A binder for this site on the DUF4806 domain-containing protein of ants (Formicidae) faced a mixed chemical problem. Hydrophobic side chains lay among charged ones, across both helices and loops, so it had to bury the former without leaving the latter short of water or a partner.

Target sequence: MWQYTDALQELTTSINNFVANNNVNQVQEETLFLQMFDFPARTEEDLARVEKYLNLEKNFNIAMNELSKIGGNSIYNFIQRALQLLITNDLAATYSWLGRRAKKTFNKLKVADLIIGFTKKSIPNSTNKDCEEAIKKWLRRAKERSNNNKNQVENNNNN

Starting minibinder sequence: QKVYRSKAEYLADLPDRRMAPINFFAREVEEAERRGSSSLPWARHMHRKAIRIFVEDYGRAAA

In silico complex, binder last:
């Protein structure tokens, strides 16, 4: 079993090898954000853990750079795919953009800032308003999407 | 990509950029230990995972 102490020793060795080899041209951009968390976030605790991580500016900027490499040509489809990767329909259904009608407020999340930021980098002519409207639309339909998934699972139970 | 004027400039910047996720979860472990939090196993798991990904990235670059 790989122990926590073994992980720390391996990090030390890796850093020493990197410095000794001075191999800067082979350093690649990080892919940590999407690999590190078990996306999509299913619970408020899952999302709170992601939010705390993104609240550190360096972590946010690394995640932004990683996600901005995903290309796209339609703001809604791009935002739809990104949001489906990050949060479940059931969790999304507990949110609205402004937090009306006893729902939690999505526009205060670092995840919202992240999605808007990388969409604007990937689709340079997009605006904050375009991105916000796409997120709002996606959130409004979260309950419907959740019900459709449950119906599809029930219909496929005999497979 | 950022363009660096010298090798020394690149190496000076590298620890902050590459270590930030690892350092974040090291702090999560410290907080969980201090508080006796039930999140300690999760924080240790995440710290180890961040190290593993870092080591794998350097392993690919070294090969």
């Amino acid at each position: 079993m790989w122990q926590y102490t073994d992980a720390l020793q391996e990090l030390t060795t890796s850093i020493n090898n990197f410095v000794a080899n001075n191999n800067v041209n082979q350093v690649q951009e990080e892919t940590l954000f999407l690999q590190m968390f078990d996306f999509p976030a299913r619970t408020e605790e899952d999302l709170a853990r992601v939010e705390k991580y993104l609240n550190l500016e360096k972590n946010f900027n690394i995640a932004m750079n990683e996600l901005s490499k995903i290309g796209g040509n339609s703001i809604y489809n791009f935002i739809q795919r990104a949001l489906q990767l990050l949060i479940t329909n059931d969790l999304a259904a507990t949110y609205s953009w402004l937090g009306r009608r006893a729902k939690k407020t999505f526009n205060k999340l670092k995840v919202a800032d992240l999605i808007i930021g990388f969409t604007k980098k990937s689709i340079p002519n997009s605006t904050n308003k375009d991105c916000e409207e796409a997120i709002k639309k996606w959130l409004r339909r979260a309950k419907e999407r959740s019900n459709n998934n449950k119906n599809q699972v029930e219909n496929n139970n005999n497979n | 990509q950022k363009v660096y004027r010298s090798k020394a400039e690149y190496l000076a910047d590298l620890p902050d950029r590459r270590m930030a996720p690892i350092n974040f979860f090291a702090r999560e472990v410290e907080e969980a230990e201090r508080r006796g939090s039930s999140s300690l196993p999760w924080a240790r798991h995440m710290h180890r995972k961040a190290i593993r990904i870092f080591v794998e990235d350097y392993g690919r670059a070294a090969a």

The starting design used two helices to cover the target's Leu32, Met36, Phe37 and Tyr53, with salt bridges nearby and further packing against the target's N-terminal region. All structures and effects described here came from prediction, not measurement, and real binding may differ. Every substitution was made in the binder, on the running best, which was initially the starting design.

## Trial 1

Introduced together, p.Pro21Tyr and p.Ile53Phe were a large predicted setback for binding. Binder Pro21 had rested against target Leu32, Met36 and Tyr53, and binder Ile53 against Leu32 and Gln35. The variant could not be placed reliably, perhaps because the aromatic rings crowded the space around Leu32.

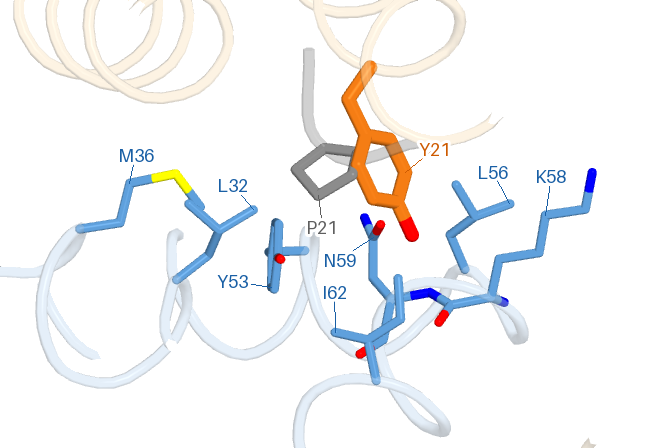
The site of p.Pro21Tyr near target Leu32, Met36 and Tyr53, with the old side chain gray, the new one orange and target residues blue. Dashes in these pictures mark polar contacts in a single prediction; the discussion ignores those that don't recur across predictions.

## Trial 2

Owing to p.Phe25Glu and p.His47Phe, the modelled complex weakened greatly and lost any dependable geometry. Binder Phe25 had packed against target Met36, Phe37 and Tyr53, where a carboxylate would probably be costly to bury. Binder His47 had hydrogen-bonded to target Tyr4, which a phenylalanine side chain cannot do.

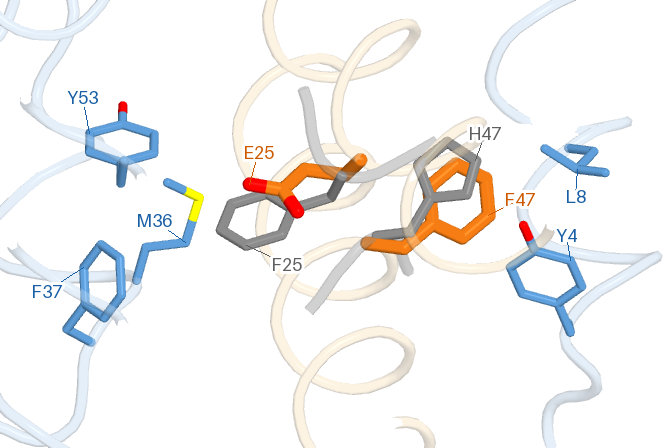
Substitutions p.Phe25Glu and p.His47Phe, with target Tyr4, Met36, Phe37 and Tyr53.

## Trial 3

According to the prediction, p.Phe24Leu and p.Arg44Phe made the binder far worse at holding the target. Binder Phe24 had lain against target Lys52 and Tyr53, and binder Arg44 against Tyr4. Leucine may have covered its surface less well than a flat ring, but no trustworthy arrangement emerged to show this.

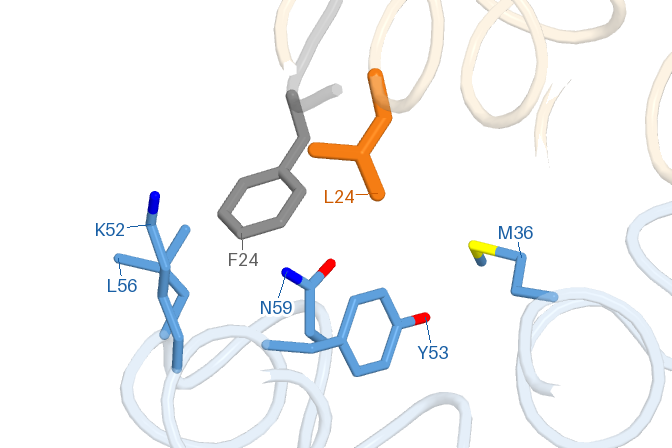
Substitution p.Phe24Leu beside target Lys52 and Tyr53.

## Trial 4

The pair p.Lys49Val and p.Ile53Phe was a severe setback for predicted binding, leaving the binder's position uncertain. Binder Lys49 had packed on target Met36, hydrogen-bonded to the backbone of Gln35 and Met36, and formed a salt bridge with Asp38. Valine has neither that reach nor that charge, while phenylalanine again added bulk near target Leu32.

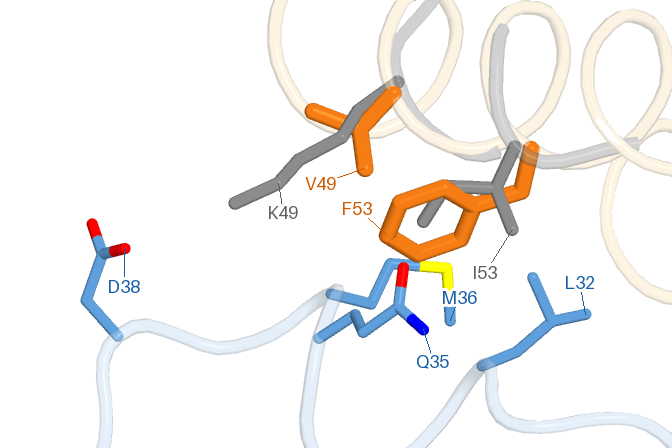
Substitutions p.Lys49Val and p.Ile53Phe, with target Leu32, Gln35, Met36 and Asp38.

## Trial 5

With p.Ala20Ser and p.Arg52Leu, the computed complex strengthened greatly, and this variant became the running best. Binder Ser20 kept alanine's packing on target Lys58 and added a hydrogen bond to Asn59, as a small hydroxyl-bearing residue can. Binder Arg52 had touched target Trp2, whereas Leu52 found no lasting partner.

The binder also shifted. Its Arg44 and His47 left target Tyr4, while its Arg18 gained packing on Leu32 and a salt bridge with Glu66. Either substitution could have driven the gain.

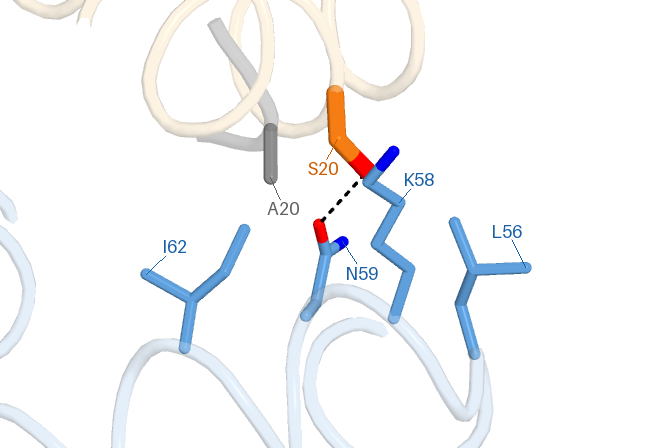
Substitution p.Ala20Ser near target Lys58 and Asn59.

## Trial 6

In the prediction, p.Pro21Ala and p.Glu56Arg left the binder much less able to hold the target. Binder Pro21 had packed on target Leu32 and Tyr53, while binder Glu56 had no consistent contact. The variant had no credible placement, so the cause remained unclear.

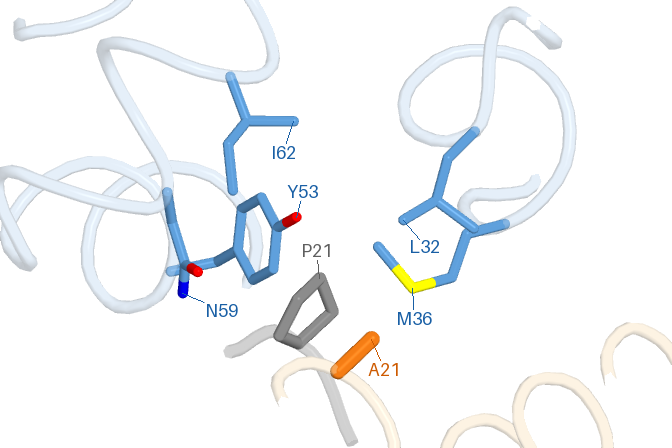
Substitution p.Pro21Ala near target Leu32, Met36 and Tyr53.

## Trial 7

Introduced into the running best, p.Met19Phe and p.Pro21Ala were a major setback for modelled binding. Binder Phe19 reached target Val19, where methionine had held nothing steadily. Binder Ala21 kept target Tyr53 but exchanged Leu32 for Met36. The binder moved and its Asp16 lost a salt bridge with target Lys58, a loss the new packing perhaps could not repay.

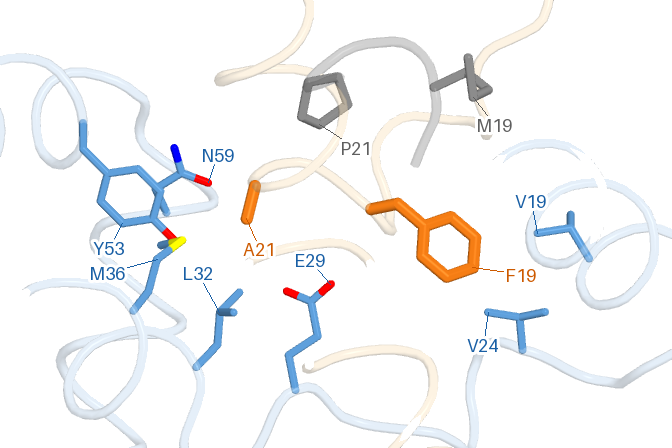
Substitutions p.Met19Phe and p.Pro21Ala, with target Val19, Leu32, Met36 and Tyr53.

## Trial 8

Under p.Glu31Leu and p.Glu56Arg, the predicted complex weakened. Leucine could not maintain binder Glu31's salt bridge with target Lys52, although binder Arg56 gained a hydrogen bond to Gln35. As the binder shifted, its Pro15 met target Val19 and its Met19 met Ile15 and Asn16, but its Arg18 parted from Glu66. The lost charge pairs may have outweighed these gains.

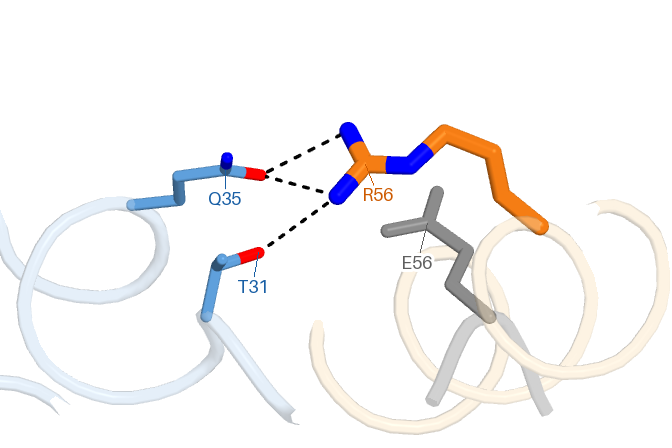
Substitution p.Glu56Arg near target Thr31 and Gln35.

## Trial 9

The prediction indicated that p.Phe54Trp and p.Tyr58Lys made the binder far worse at holding the target, with no well-defined complex. Binder Phe54 and Tyr58 had touched the target's N-terminal region in the starting design but had no steady partners in the running best. Lost contacts therefore did not explain the result.

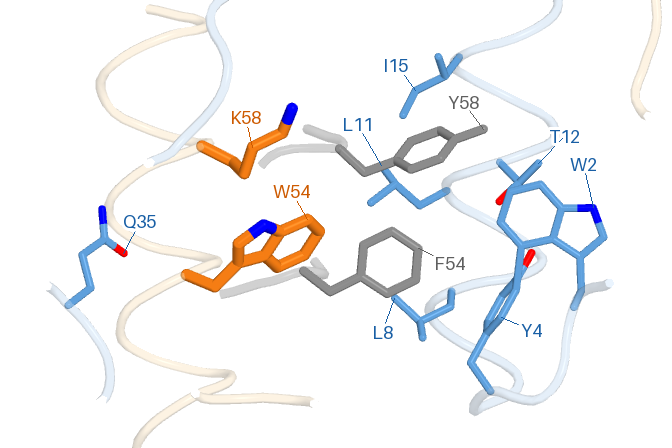
Substitutions p.Phe54Trp and p.Tyr58Lys, with target Tyr4, Leu8, Leu11 and Ile15.

## Trial 10

Together, p.Glu28Arg and p.Ser39Asp were a large setback for expected binding, and the binder's placement became unreliable. Binder Glu28 had packed against target Lys52 and formed a salt bridge with it, so arginine probably turned attraction into repulsion. Binder Ser39 had hydrogen-bonded to target Arg49. Aspartate might suit that partner, but its effect could not be separated.

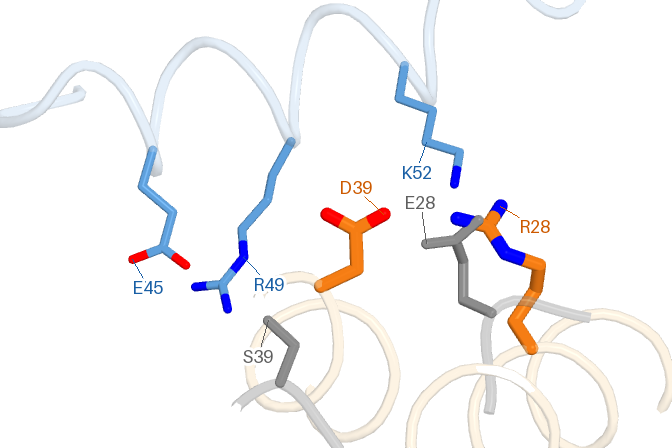
Substitutions p.Glu28Arg and p.Ser39Asp, with target Glu45, Arg49 and Lys52.

## Trial 11

Owing to p.Phe25Leu and p.Ala50Gly, the modelled complex weakened sharply and had no reliable arrangement. Leucine kept binder position 25 hydrophobic but offered less surface to target Met36, Phe37 and Tyr53. Binder Ala50 had only grazed target Met36, though glycine may also have loosened its helix.

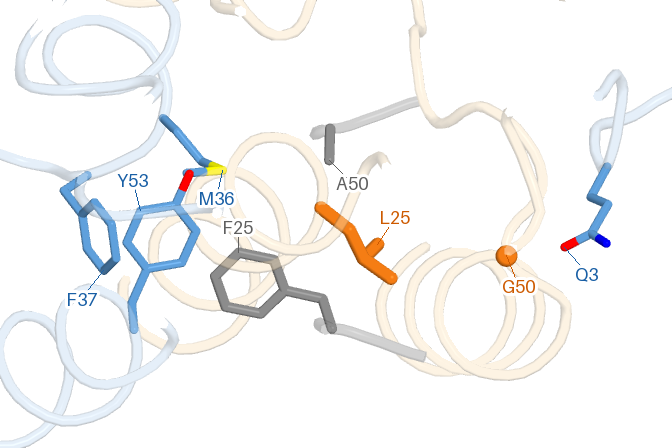
Substitutions p.Phe25Leu and p.Ala50Gly, with target Met36, Phe37 and Tyr53.

## Trial 12

According to the prediction, p.Lys7Tyr and p.Met46Trp greatly reduced the binder's hold on the target. Binder Lys7 had no regular partner, whereas binder Met46 had fitted against target Met36 and Phe37. The variant could not be positioned with confidence, possibly because a rigid indole could not follow a surface that suited flexible methionine.

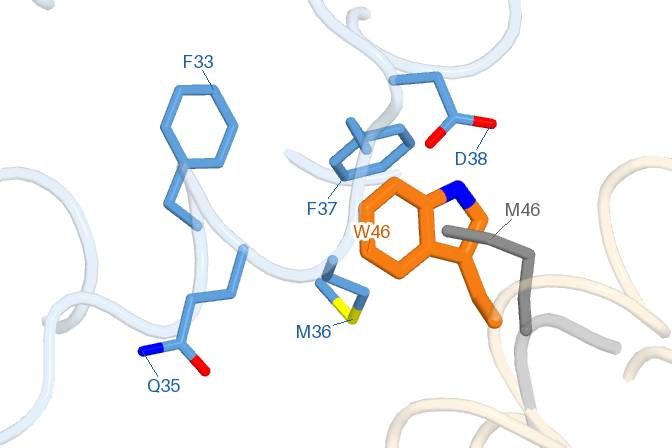
Substitution p.Met46Trp beside target Met36 and Phe37.

## Trial 13

Introduced jointly, p.Tyr10Val and p.Ala62Gly were a setback for predicted binding. Binder Tyr10 had brushed target Glu29 and Glu30, while Val10 packed on Thr12 and Ile15. Binder Gly62 just reached target Val24, where alanine had no steady contact. The binder shifted, restoring its Arg44 and His47 contacts with target Tyr4 and losing those of its Arg18 with Leu32 and Glu66. This partial reversal of trial 5 suggested that the Tyr4-facing arrangement was less favorable.

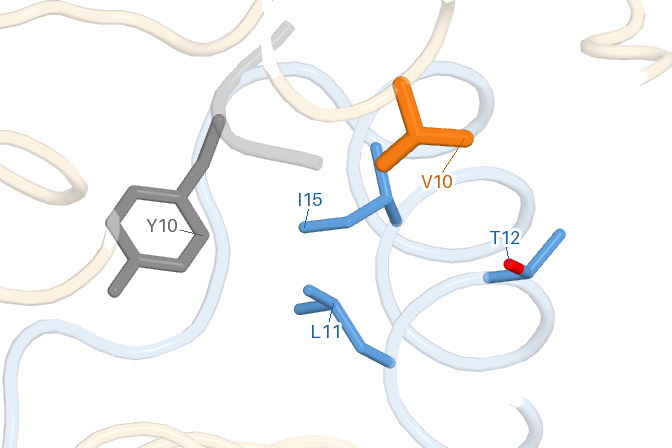
Substitution p.Tyr10Val near target Thr12 and Ile15.

## Trial 14

With p.Pro15Thr and p.Pro21Ala, the computed complex strengthened greatly, and both were carried into the running best. Binder position 15 had no stable contact before or after. In the shifted complex, binder Ala21 retained target Tyr53 but not Leu32, so contacts did not explain the gain.

Proline lacks a backbone amide hydrogen, and replacing it at both positions may have let the first helix settle differently. Since p.Pro21Ala had fared badly in trials 6 and 7, its value apparently depended on the accompanying substitution.

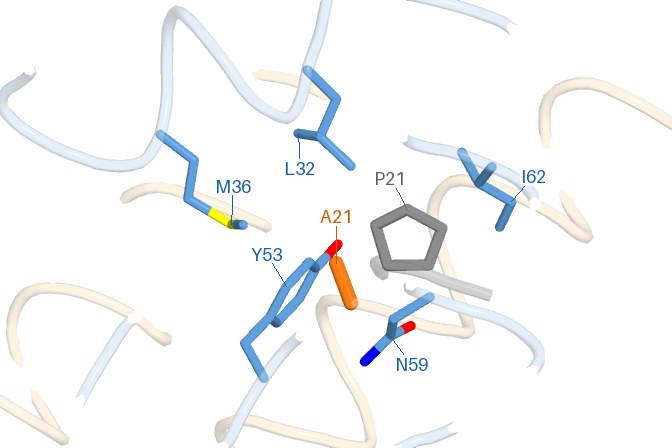
Substitution p.Pro21Ala among target Leu32, Met36 and Tyr53.

## Trial 15

By the prediction, p.Ile53Val and p.Arg60Lys made the binder much worse at holding the target, leaving no convincing placement. Binder Ile53 had packed on target Leu32, Gln35 and Met36, while binder Arg60 had only skimmed Glu29. Variants with larger phenylalanine and now smaller valine had all fared poorly, hinting at a close size requirement at position 53, although neither was tested alone.

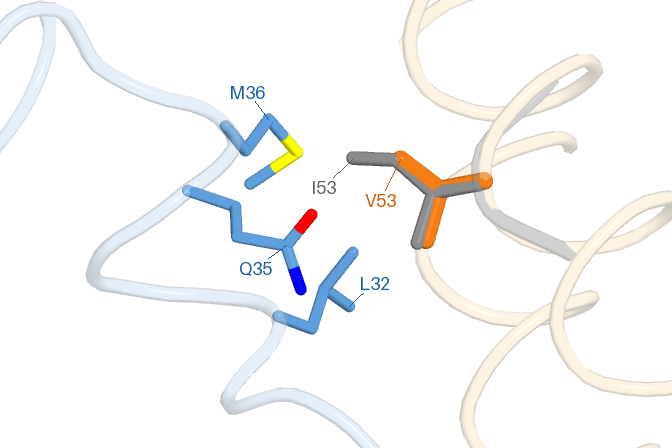
Substitution p.Ile53Val beside target Leu32, Gln35 and Met36.

## Trial 16

The combination of p.Val3Ile and p.Phe25Leu was a large setback for modelled binding, again without a dependable complex. Binder Val3 lay in a loop with no sustained target contact. Suspicion therefore fell mainly on losing binder Phe25's ring from target Met36, Phe37 and Tyr53, consistent with trials 2 and 11.

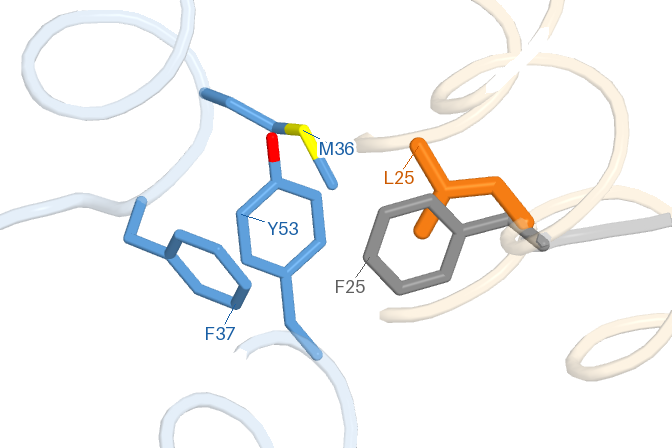
Substitution p.Phe25Leu facing target Met36, Phe37 and Tyr53.

## Trial 17

Owing to p.Phe24Tyr and p.Met46Leu, the predicted complex weakened greatly and its geometry became uncertain. Tyrosine added a hydroxyl to the binder ring that had packed on target Lys52 and Tyr53. Leucine put a branch where binder Met46 had met target Met36 and Phe37. Either change, though chemically conservative, may have spoiled a close fit.

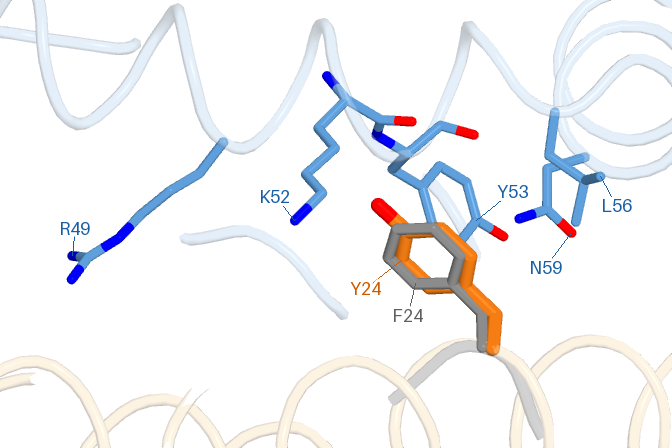
Substitution p.Phe24Tyr near target Lys52 and Tyr53.

## Trial 18

According to the prediction, p.Ser20Ala and p.Glu31Lys made the binder worse at holding the target. Binder Ala20 still touched target Lys58 but could not hydrogen-bond to Asn59, and binder Lys31 lost glutamate's salt bridge with Lys52. The binder moved, losing the packing of its Ala21 on target Tyr53, its Phe25 on Phe37 and its Glu28 on Lys52. The polar contacts may thus have helped keep the hydrophobic ones aligned.

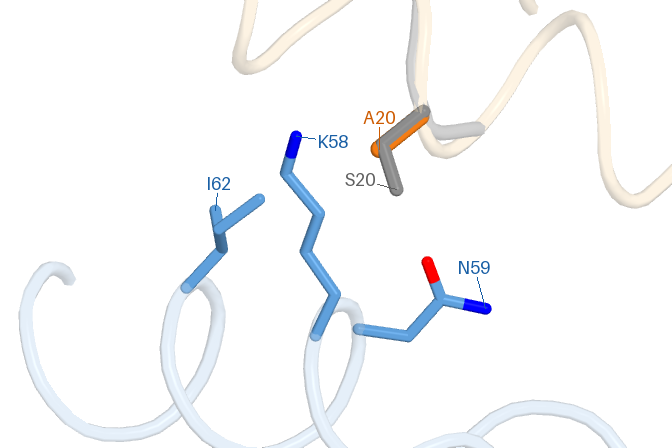
Substitution p.Ser20Ala near target Lys58 and Asn59.

## Trial 19

Introduced into the running best, p.Met19Phe and p.Glu56Arg were a predicted improvement for binding, and both were kept. Binder position 19 had no steady contact as either residue. The binder shifted, and its Arg56, unlike the earlier glutamate, packed on target Glu30 and hydrogen-bonded to Gln35. A long cationic side chain plausibly suited this acidic loop. Both substitutions had appeared in unsuccessful pairs, however, so any benefit probably depended on context.

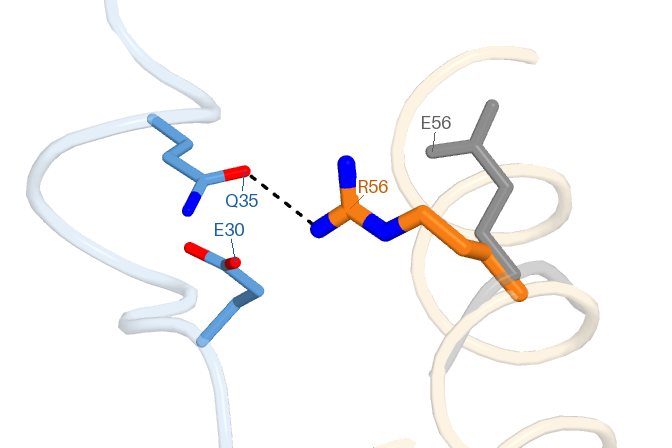
Substitution p.Glu56Arg with target Glu30 and Gln35.

## What the target asked of a binder

The overall best design came from trial 19 and carried p.Pro15Thr, p.Met19Phe, p.Ala20Ser, p.Pro21Ala, p.Arg52Leu and p.Glu56Arg. It was predicted to bind far better than the start, with a confidently modelled interface.

Final sequence: QKVYRSKAEYLADLTDRRFSAINFFAREVEEAERRGSSSLPWARHMHRKAILIFVRDYGRAAA

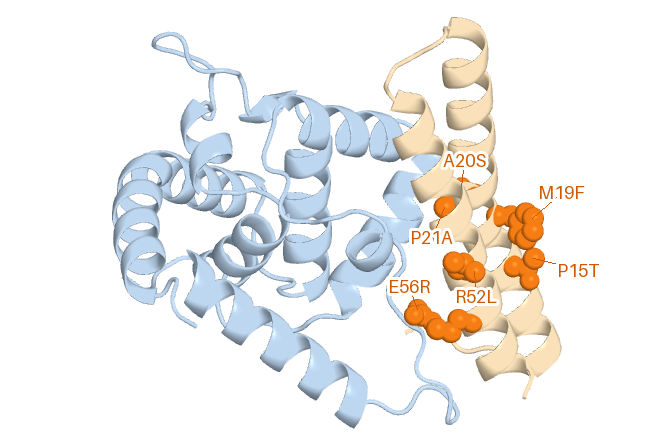
The whole final complex, with the target pale blue, the binder pale orange and side chains that differ from the start as orange spheres.

Because substitutions came in pairs, preferences at single positions remained inferences. The predictions favored a closely fitted hydrophobic center over target Leu32, Met36, Phe37 and Tyr53. The binder supplied it with phenylalanine at 24 and 25, flexible methionine at 46, isoleucine at 53 and, alongside Thr15, small alanine at 21.

Around that center, the predictions favored complementary polar groups. Binder Glu28 and Glu31 paired with target Lys52, Asp16 with Lys58, and Lys49 with Asp38 and the nearby backbone. Binder Ser20 hydrogen-bonded to target Asn59, and Ser39 to Arg49, against which Trp42 also packed. The target's acidic Glu29 and Glu30 were met by binder arginines at 17, 18, 56 and 60.

The predictions argued against resizing the central hydrophobic side chains, burying charge at binder position 25, shortening binder Lys49, or removing the acids facing target Lys52. They also gave no reason to trade contacts at this site for new ones along the target's N-terminal region.